Q: The target is an MI domain-containing protein from Triticeae: MLGVDPDGDGEDDEDKDDESDDDGEDMEVIKDETDANLMNLRRMIYQTIMSSAGAEEAGHKLLSVVRPGQEVELCGMLVECCKQERASNARFYGQLGQRLCGVGRAYRAGFDACFARCYAAAHRMGTDELRAAAGLFAHLLAADAVPWRGVLGGVRITEEDPTSSSRIFMKVMFQEMVEQLGVRVLGRRMNDDDNPVVRDALFPRDKAENTRFAINFFMAIELGGVTEPARKILSL

The starting binder is: MDDFDFRELGFGGSEISPAIIEIRRLLGGRIAEAEDRGDDDAAAILTSLQAAFRAFLREVFAQLNREEEQQ

This is the structural model for those sequences.
């Protein structure tokens, strides 16, 4: 940092009215201890993943390592290891993730957070890393290991949705999901009227042009069979 | 900010974690190739090598963890 660009130019309100959370000494001490504990946890998770023969062994050992409240760190490490190994061990990571999701809702919430991070950062992943991450979440969704609302509820398939983001990630993920579910089952889940959060995320209904964009998106990746309900809405 | 760098997990050295991942990717890829072509002998040999590598990693990690506990 050039010292010249002290962020003070853009933060003149930061010091004034904020006496609760900006008194940083206690927060920085707590953060430093948390950071050291976090790195040790990540190291133990990494070692367990790298030295386990399969998802059952890894899952069993990891549950003795991870304490309540640390589930999101295990989910994050699983996703990062999966991205770095790319396709060569994808089945292991899918099975491990699915097993953890069966343990409890904290793991399912952890994977929700990981998805949001991958989605927002998709443009920074190489092609093979993106395929590995998208394949992992495709497996978790197709297996019903995670609720679709938690993963897909924040997604919008529109022209103006995240500029640098996630369209390629979504293409790969849905292509992987159709291989596991088939187009008919996938289409029923995507258009489920009892889950309007997901339905409206994937096929926005606020404007006809957003609905058309979503239809065209899925047509372009050869999933036109999931678009019939949205095409009917457009004609009404 | 949340860019993860496996080198920060290294055991004193910054290159050990990337090397472990590369070796696992190599072995996994060779096993998959042998299975795709139906070469059961090659797949069995490579799977045994993969198991030996995991056993080696367990010993390495156990030693490094003991050293960290002492200092």
């Amino acid at each position: 940092m050039l010292g010249v660009d002290p962020d003070g130019d853009g933060e003149d309100d930061e010091d004034k009215d904020d006496e609760s959370d900006d008194d940083g000494e206690d927060m920085e001490v707590i953060k430093d201890e948390t950071d050291a504990n976090l790195m040790n946890l990540r190291r133990m998770i990494y070692q367990t993943i790298m030295s386990s023969a399969g998802a059952e062994e890894a899952g069993h050992k990891l549950l003795s390592v991870v304490r309540p409240g640390q589930e999101v760190e295990l989910c994050g490490m699983l996703v990062e290891c999966c991205k770095q190994e790319r396709a060569s061990n994808a089945r292991f990571y899918g099975q491990l993730g699915q097993r953890l999701c069966g343990v409890g809702r904290a793991y399912r919430a952890g994977f929700d957070a990981c998805f949001a991070r991958c989605y927002a950062a998709a443009h920074r992943m190489g092609t093979d890393e993106l395929r590995a991450a998208a394949g992992l979440f495709a497996h978790l969704l197709a297996a019903d290991a995670v609720p679709w609302r938690g993963v897909l509820g924040g997604v919008r398939i529109t022209e103006e949705d995240p500029t640098s983001s996630s369209r390629i990630f979504m293409k790969v993920m849905f292509q992987e999901m159709v291989e596991q579910l088939g187009v008919r089952v996938l289409g029923r889940r995507m258009n489920d009227d009892d889950n309007p959060v997901v339905r409206d995320a994937l096929f926005p209904r606020d404007k006809a042009e957003n609905t058309r964009f979503a239809i065209n998106f899925f047509m372009a990746i050869e999933l036109g069979g999931v678009t019939e309900p949205a095409r009917k809405i457009l004609s009404l | 900010m949340d860019d993860f760098d496996f080198r920060e997990l290294g055991f004193g050295g910054s290159e050990i974690s990337p090397a472990i991942i590369e070796i696992r990717r190599l072995l996994g890829g060779r096993i998959a190739e042998a299975e795709d072509r139906g070469d059961d002998d090659a797949a069995a040999i490579l799977t045994s090598l993969q198991a030996a590598f995991r056993a080696f990693l367990r010993e390495v990690f156990a030693q490094l963890n003991r050293e960290e506990e002492q200092q």

A: All structures and binding outcomes here are predictions from modelled complexes, not measurements.

Q: In the binder's first helix, Ile20 lies against target Tyr46 and Met50. In its second, Arg58 bonds to target Glu57 and the Ser51 backbone, while Phe61 covers target Gln47, Met50 and Ser51. Characterise the predicted outcome of Ile20 to Phe, Arg58 to Met and Phe61 to Asn.

A: Greatly impaired binding is predicted. No reliable bound arrangement emerges, so neither new contacts nor individual blame can be assigned. The starting design remains the parent, the best so far.

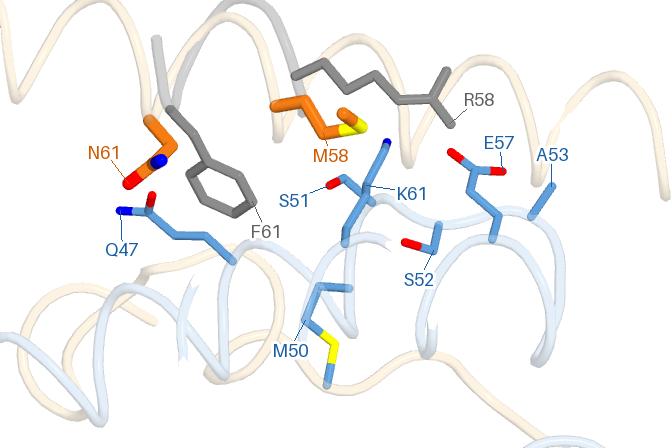
Arg58 to Met and Phe61 to Asn, overlaid on the parent's pose near target Gln47, Met50, Ser51 and Glu57, with old side chains gray, new ones orange and target residues blue. Throughout, dashed lines are the polar contacts of just the one model drawn; only those that persist from model to model count as bonds in the text.

Q: Binder loop residue Phe11 meets target Arg43 and Gln47, while helical Leu26 and Ala51 have no lasting contact. Do Phe11 to Ile, Leu26 to Glu and Ala51 to Leu strengthen predicted binding?

A: Yes, and this variant becomes the parent. Ile11 meets target Arg43 and Tyr46, Leu51 reaches target Ala53, and Glu26 stays clear. Binder Arg25 and Arg54 gain hydrogen bonds. Better nonpolar fit may help, but no replacement is isolated.

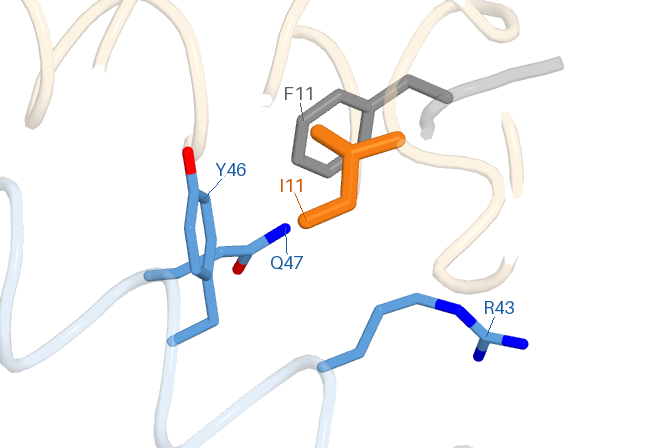
Phe11 to Ile beside target Arg43, Tyr46 and Gln47.

Q: Binder Ser17 hydrogen-bonds through its backbone to target Tyr46, Glu35 grazes target Arg91, and Phe61 covers the target's Met50 patch. Is weaker binding predicted with Ser17 to Ile, Glu35 to Phe and Phe61 to Trp?

A: Yes, much weaker binding is predicted, and no dependable complex appears. Added bulk may crowd the interface, though the culprit is unknown.

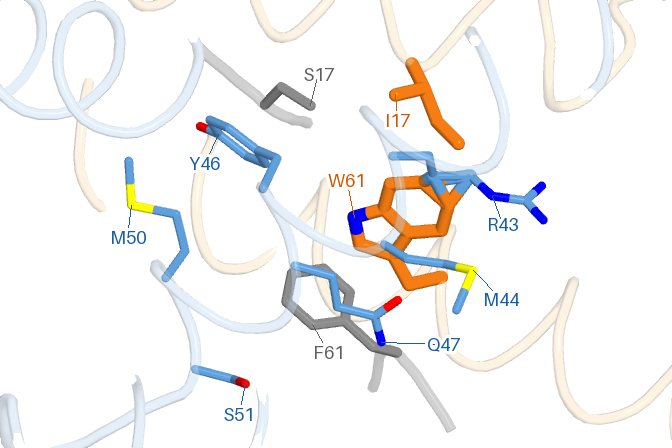
Phe61 to Trp and Ser17 to Ile near target Tyr46, Gln47 and Met50.

Q: Ala32, in the binder's first helix, has no lasting target contact. Could Ala32 to Val cost some predicted grip?

A: No, the predicted grip tightens, making this the parent. Val32 brushes target Ser88, while binder Arg25 loses its backbone hydrogen bond to that serine. These contacts do little to explain the gain.

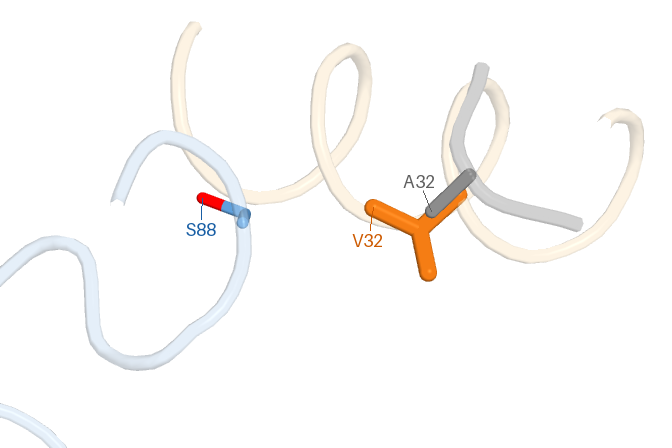
Ala32 to Val beside target Ser88.

Q: Glu69, in the binder's tail, stays clear of the target. True or false: Glu69 to Ala would boost predicted affinity.

A: False; predicted affinity stays about level, and the parent stands. Ala69 also stays clear, so this charge probably matters little.

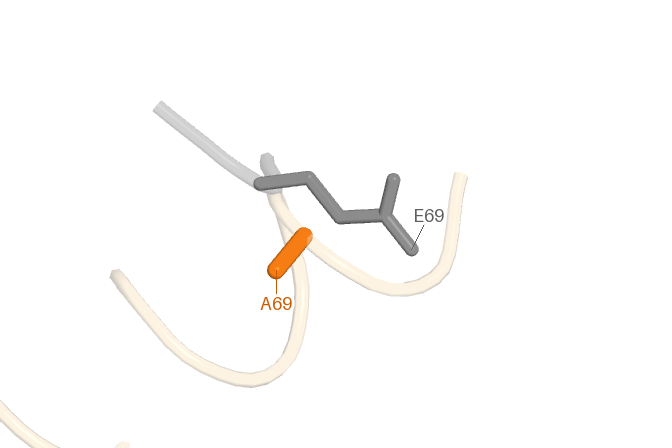
Glu69 to Ala, with no target residue close enough to draw.

Q: Gly28, in the binder's first helix, skims target Ser88. Weaker or stronger in the prediction: the binder with Gly28 to Met?

A: Far weaker, by prediction. Met28 presses against target Ser88 and Asn89, while binder Arg25 and Arg54 lose hydrogen bonds to the target's Gln84 backbone and Asn89, respectively. A long side chain probably disrupts the close approach that glycine allows.

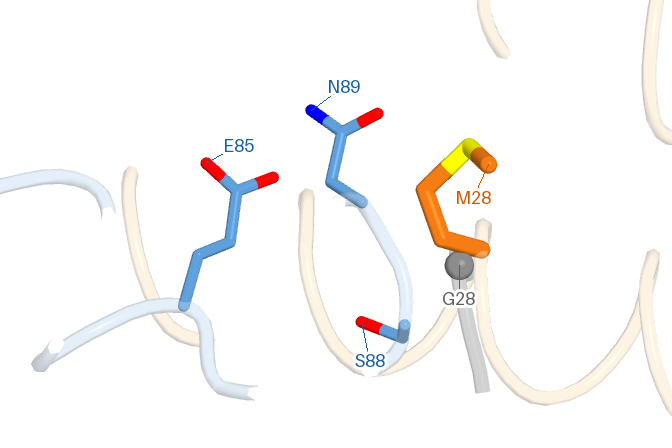
Gly28 to Met near target Glu85, Ser88 and Asn89.

Q: Binder Ile20 rests on target Met50. Characterise the predicted outcome of Ile20 to Leu.

A: Impaired binding is predicted. Leu20 loses Met50 and only grazes target Tyr46. The two side chains are equally large, so isoleucine's branching near the backbone seems to fit better.

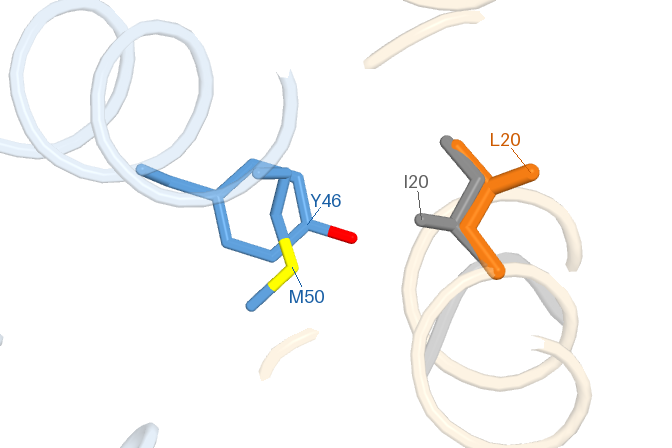
Ile20 to Leu beside target Tyr46 and Met50.

Q: Met1, at the binder's tip, touches target Gly76 and Glu80. Does Met1 to Ile bring stronger predicted binding?

A: No; predicted binding roughly matches the parent, which is retained. Ile1 keeps those contacts and adds target Arg42 and Met77. Extra contact from a probably mobile chain end may be worth little.

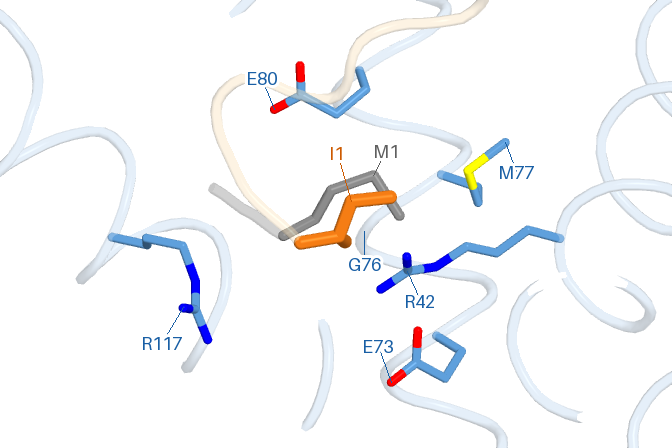
Met1 to Ile near target Arg42, Gly76, Met77 and Glu80.

Q: Binder Gly28 and Gly29 skim target Ser88, while Val60, in the second helix, has no lasting contact. Is weaker binding expected with Gly28 to Met, Gly29 to Ser and Val60 to Leu?

A: Yes, far weaker binding is predicted. Met28 again meets target Ser88 and Asn89, and binder Arg54 loses its bond to Asn89. Ser29 still skims Ser88, and Leu60 stays clear. Met28 alone could account for the drop.

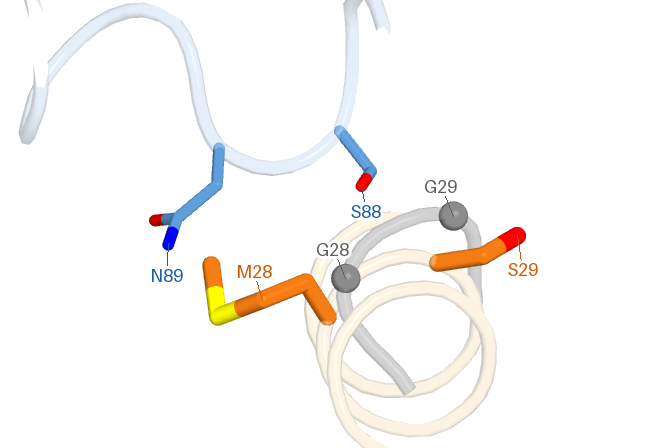
Gly28 to Met and Gly29 to Ser beside target Ser88 and Asn89.

Q: Binder Ile11 nestles against target Arg43, Tyr46 and Gln47. Could Ile11 to Asn cost some predicted grip?

A: Yes, the predicted grip loosens. Asn11 hydrogen-bonds to Gln47 but gives up the packing, and binder Ser17 loses its backbone bond to Tyr46. Nonpolar cover appears more valuable here than the new polar link.

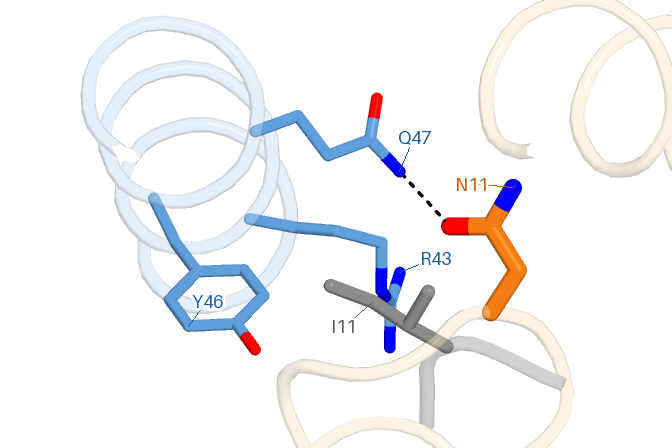
Ile11 to Asn beside target Arg43, Tyr46 and Gln47.

Q: In the binder's opening loop, Asp3 pairs with target Arg124, and Leu9 lies against target Arg42, Arg43 and Tyr46. Gly28 skims target Ser88. True or false: Asp3 to Arg, Leu9 to Phe and Gly28 to Met would boost predicted affinity.

A: False; predicted affinity falls sharply. Arg3 loses the salt bridge, as expected with like charges. Phe9 keeps leucine's neighbours and adds target Met77, while Met28 again meets target Ser88 and Asn89. Since Met28 is so costly alone, the other replacements cannot be judged.

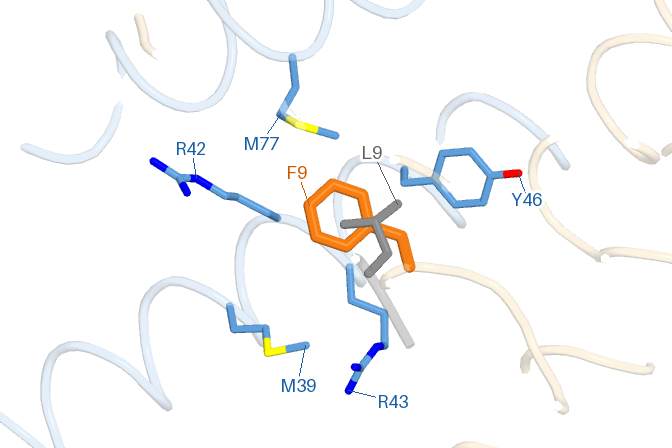
Leu9 to Phe near target Arg42, Arg43, Tyr46 and Met77.

Q: Arg24, in the binder's first helix, forms a salt bridge with target Glu85 and a hydrogen bond to the target's Met50 backbone. Weaker or stronger, as modelled: the binder with Arg24 to Lys?

A: Much weaker in the prediction. Lys24 still touches both residues but makes neither bond. Arginine's longer reach and forked tip probably bridge these partners in a way that positive charge alone cannot.

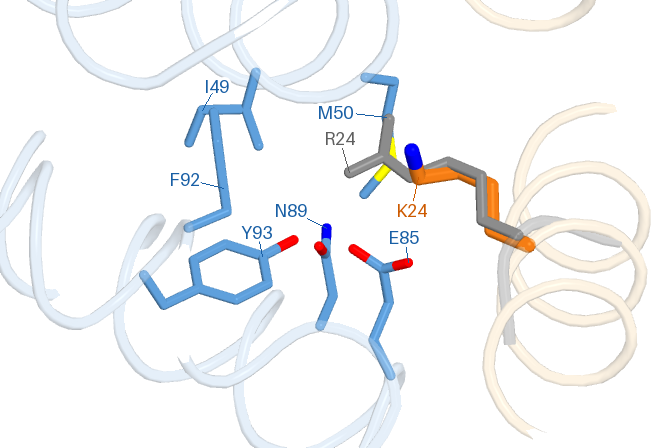
Arg24 to Lys near target Met50 and Glu85.

Q: Binder Arg58 bonds to target Glu57 and the Ser51 backbone, close to the positive target Lys61. Characterise the predicted outcome of Arg58 to His.

A: Predicted binding is essentially unchanged, so the parent stays. His58 loses those bonds and only brushes Ser51 and Lys61. Relief of charge repulsion may offset the loss.

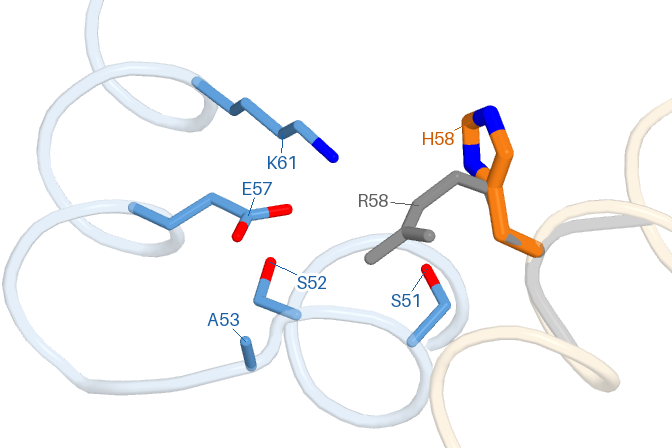
Arg58 to His near target Ser51, Glu57 and Lys61.

Q: Binder loop residue Phe6 covers target Glu80, Cys81 and Gln84, while Gly28 and Gly29 skim target Ser88. Do Phe6 to Asn, Gly28 to Met and Gly29 to Ser bring stronger predicted binding?

A: No, predicted binding weakens greatly. Asn6 and Ser29 hold no lasting contact, and Met28 again meets target Ser88 and Asn89. Losing the ring plausibly hurts, but Met28 obscures its share.

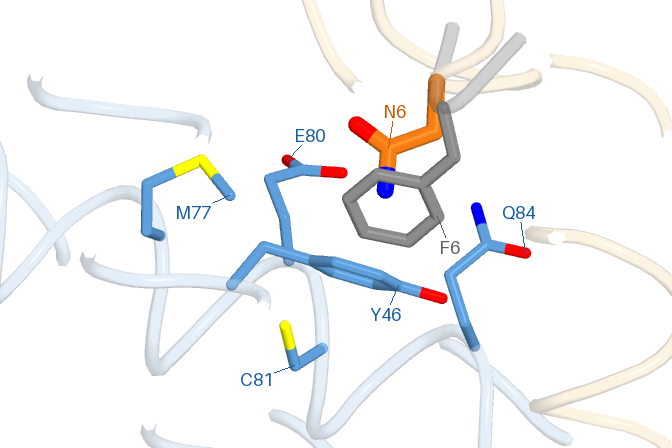
Phe6 to Asn near target Glu80, Cys81 and Gln84.

Q: Binder Asp2 grazes target Arg117, Ile21 touches target Tyr46 and Gln84, and second-helix Arg54 hydrogen-bonds to target Asn89 and the Ala53 backbone. Is weaker binding predicted with Asp2 to Glu, Ile21 to Leu and Arg54 to His?

A: No, comparable binding is predicted, and the parent is kept. Glu2 stays clear, Leu21 adds target Met50 and Glu85, and His54 lies along target Ser51 to Ala53 without arginine's bonds. New hydrogen bonds from the first helix's backbone to target Ser88 and Asn89 may help compensate.

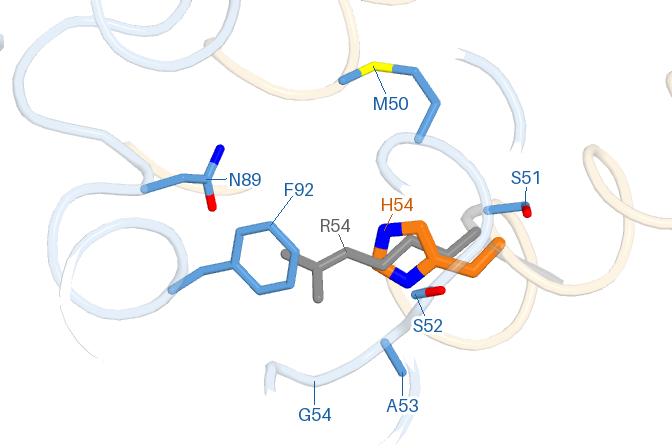
Arg54 to His near target Ser51, Ser52, Ala53 and Asn89.

Q: Besides lying against target Arg42, Arg43 and Tyr46, binder Leu9 bonds through its backbone to Arg43. Could Leu9 to Trp cost some predicted grip?

A: Yes, the predicted grip loosens. Trp9 keeps Tyr46 but trades both arginines for target Met77 and Glu80, while binder Met1 and Phe6 lose Glu80. The large ring seems to displace its loop neighbours.

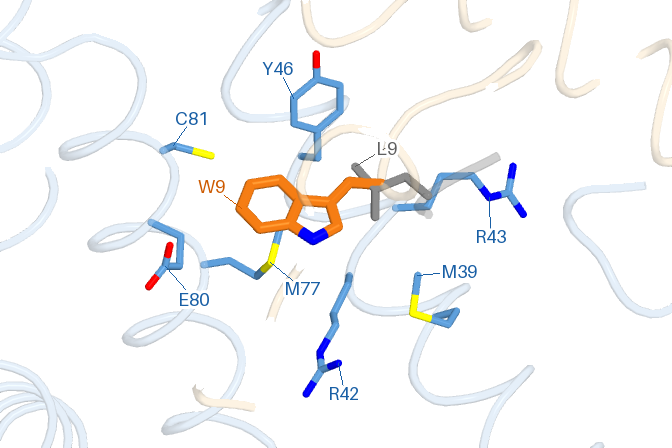
Leu9 to Trp near target Arg42, Arg43, Tyr46, Met77 and Glu80.

Q: Which design is best overall?

A: The one carrying Phe11 to Ile, Leu26 to Glu, Ala32 to Val and Ala51 to Leu, predicted to bind far better than the start: MDDFDFRELGIGGSEISPAIIEIRRELGGRIVEAEDRGDDDAAAILTSLQLAFRAFLREVFAQLNREEEQQ

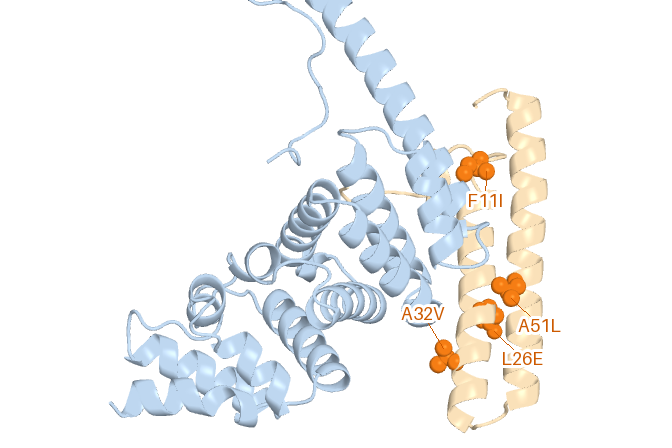
The final complex, with the target pale blue, the binder pale orange and side chains differing from the start as orange spheres.

Q: What does this target want from a binder?

A: The predictions favor well-fitted nonpolar side chains: binder Leu9 and Ile11 against target Arg43 and Tyr46, and Ile20 on target Met50. They strongly favor Arg24, bridging target Glu85 and the Met50 backbone. Near target Ser88, they prefer glycine at binder position 28 and valine at 32. Binder Phe6 and Phe61 also cover the target, though neither is varied alone, while positions 1, 58 and 69 tolerate the replacements tried.

The predictions disfavor bulk at binder position 28, tryptophan at 9, polar asparagine at 11, and even the conservative-looking leucine at 20 and lysine at 24.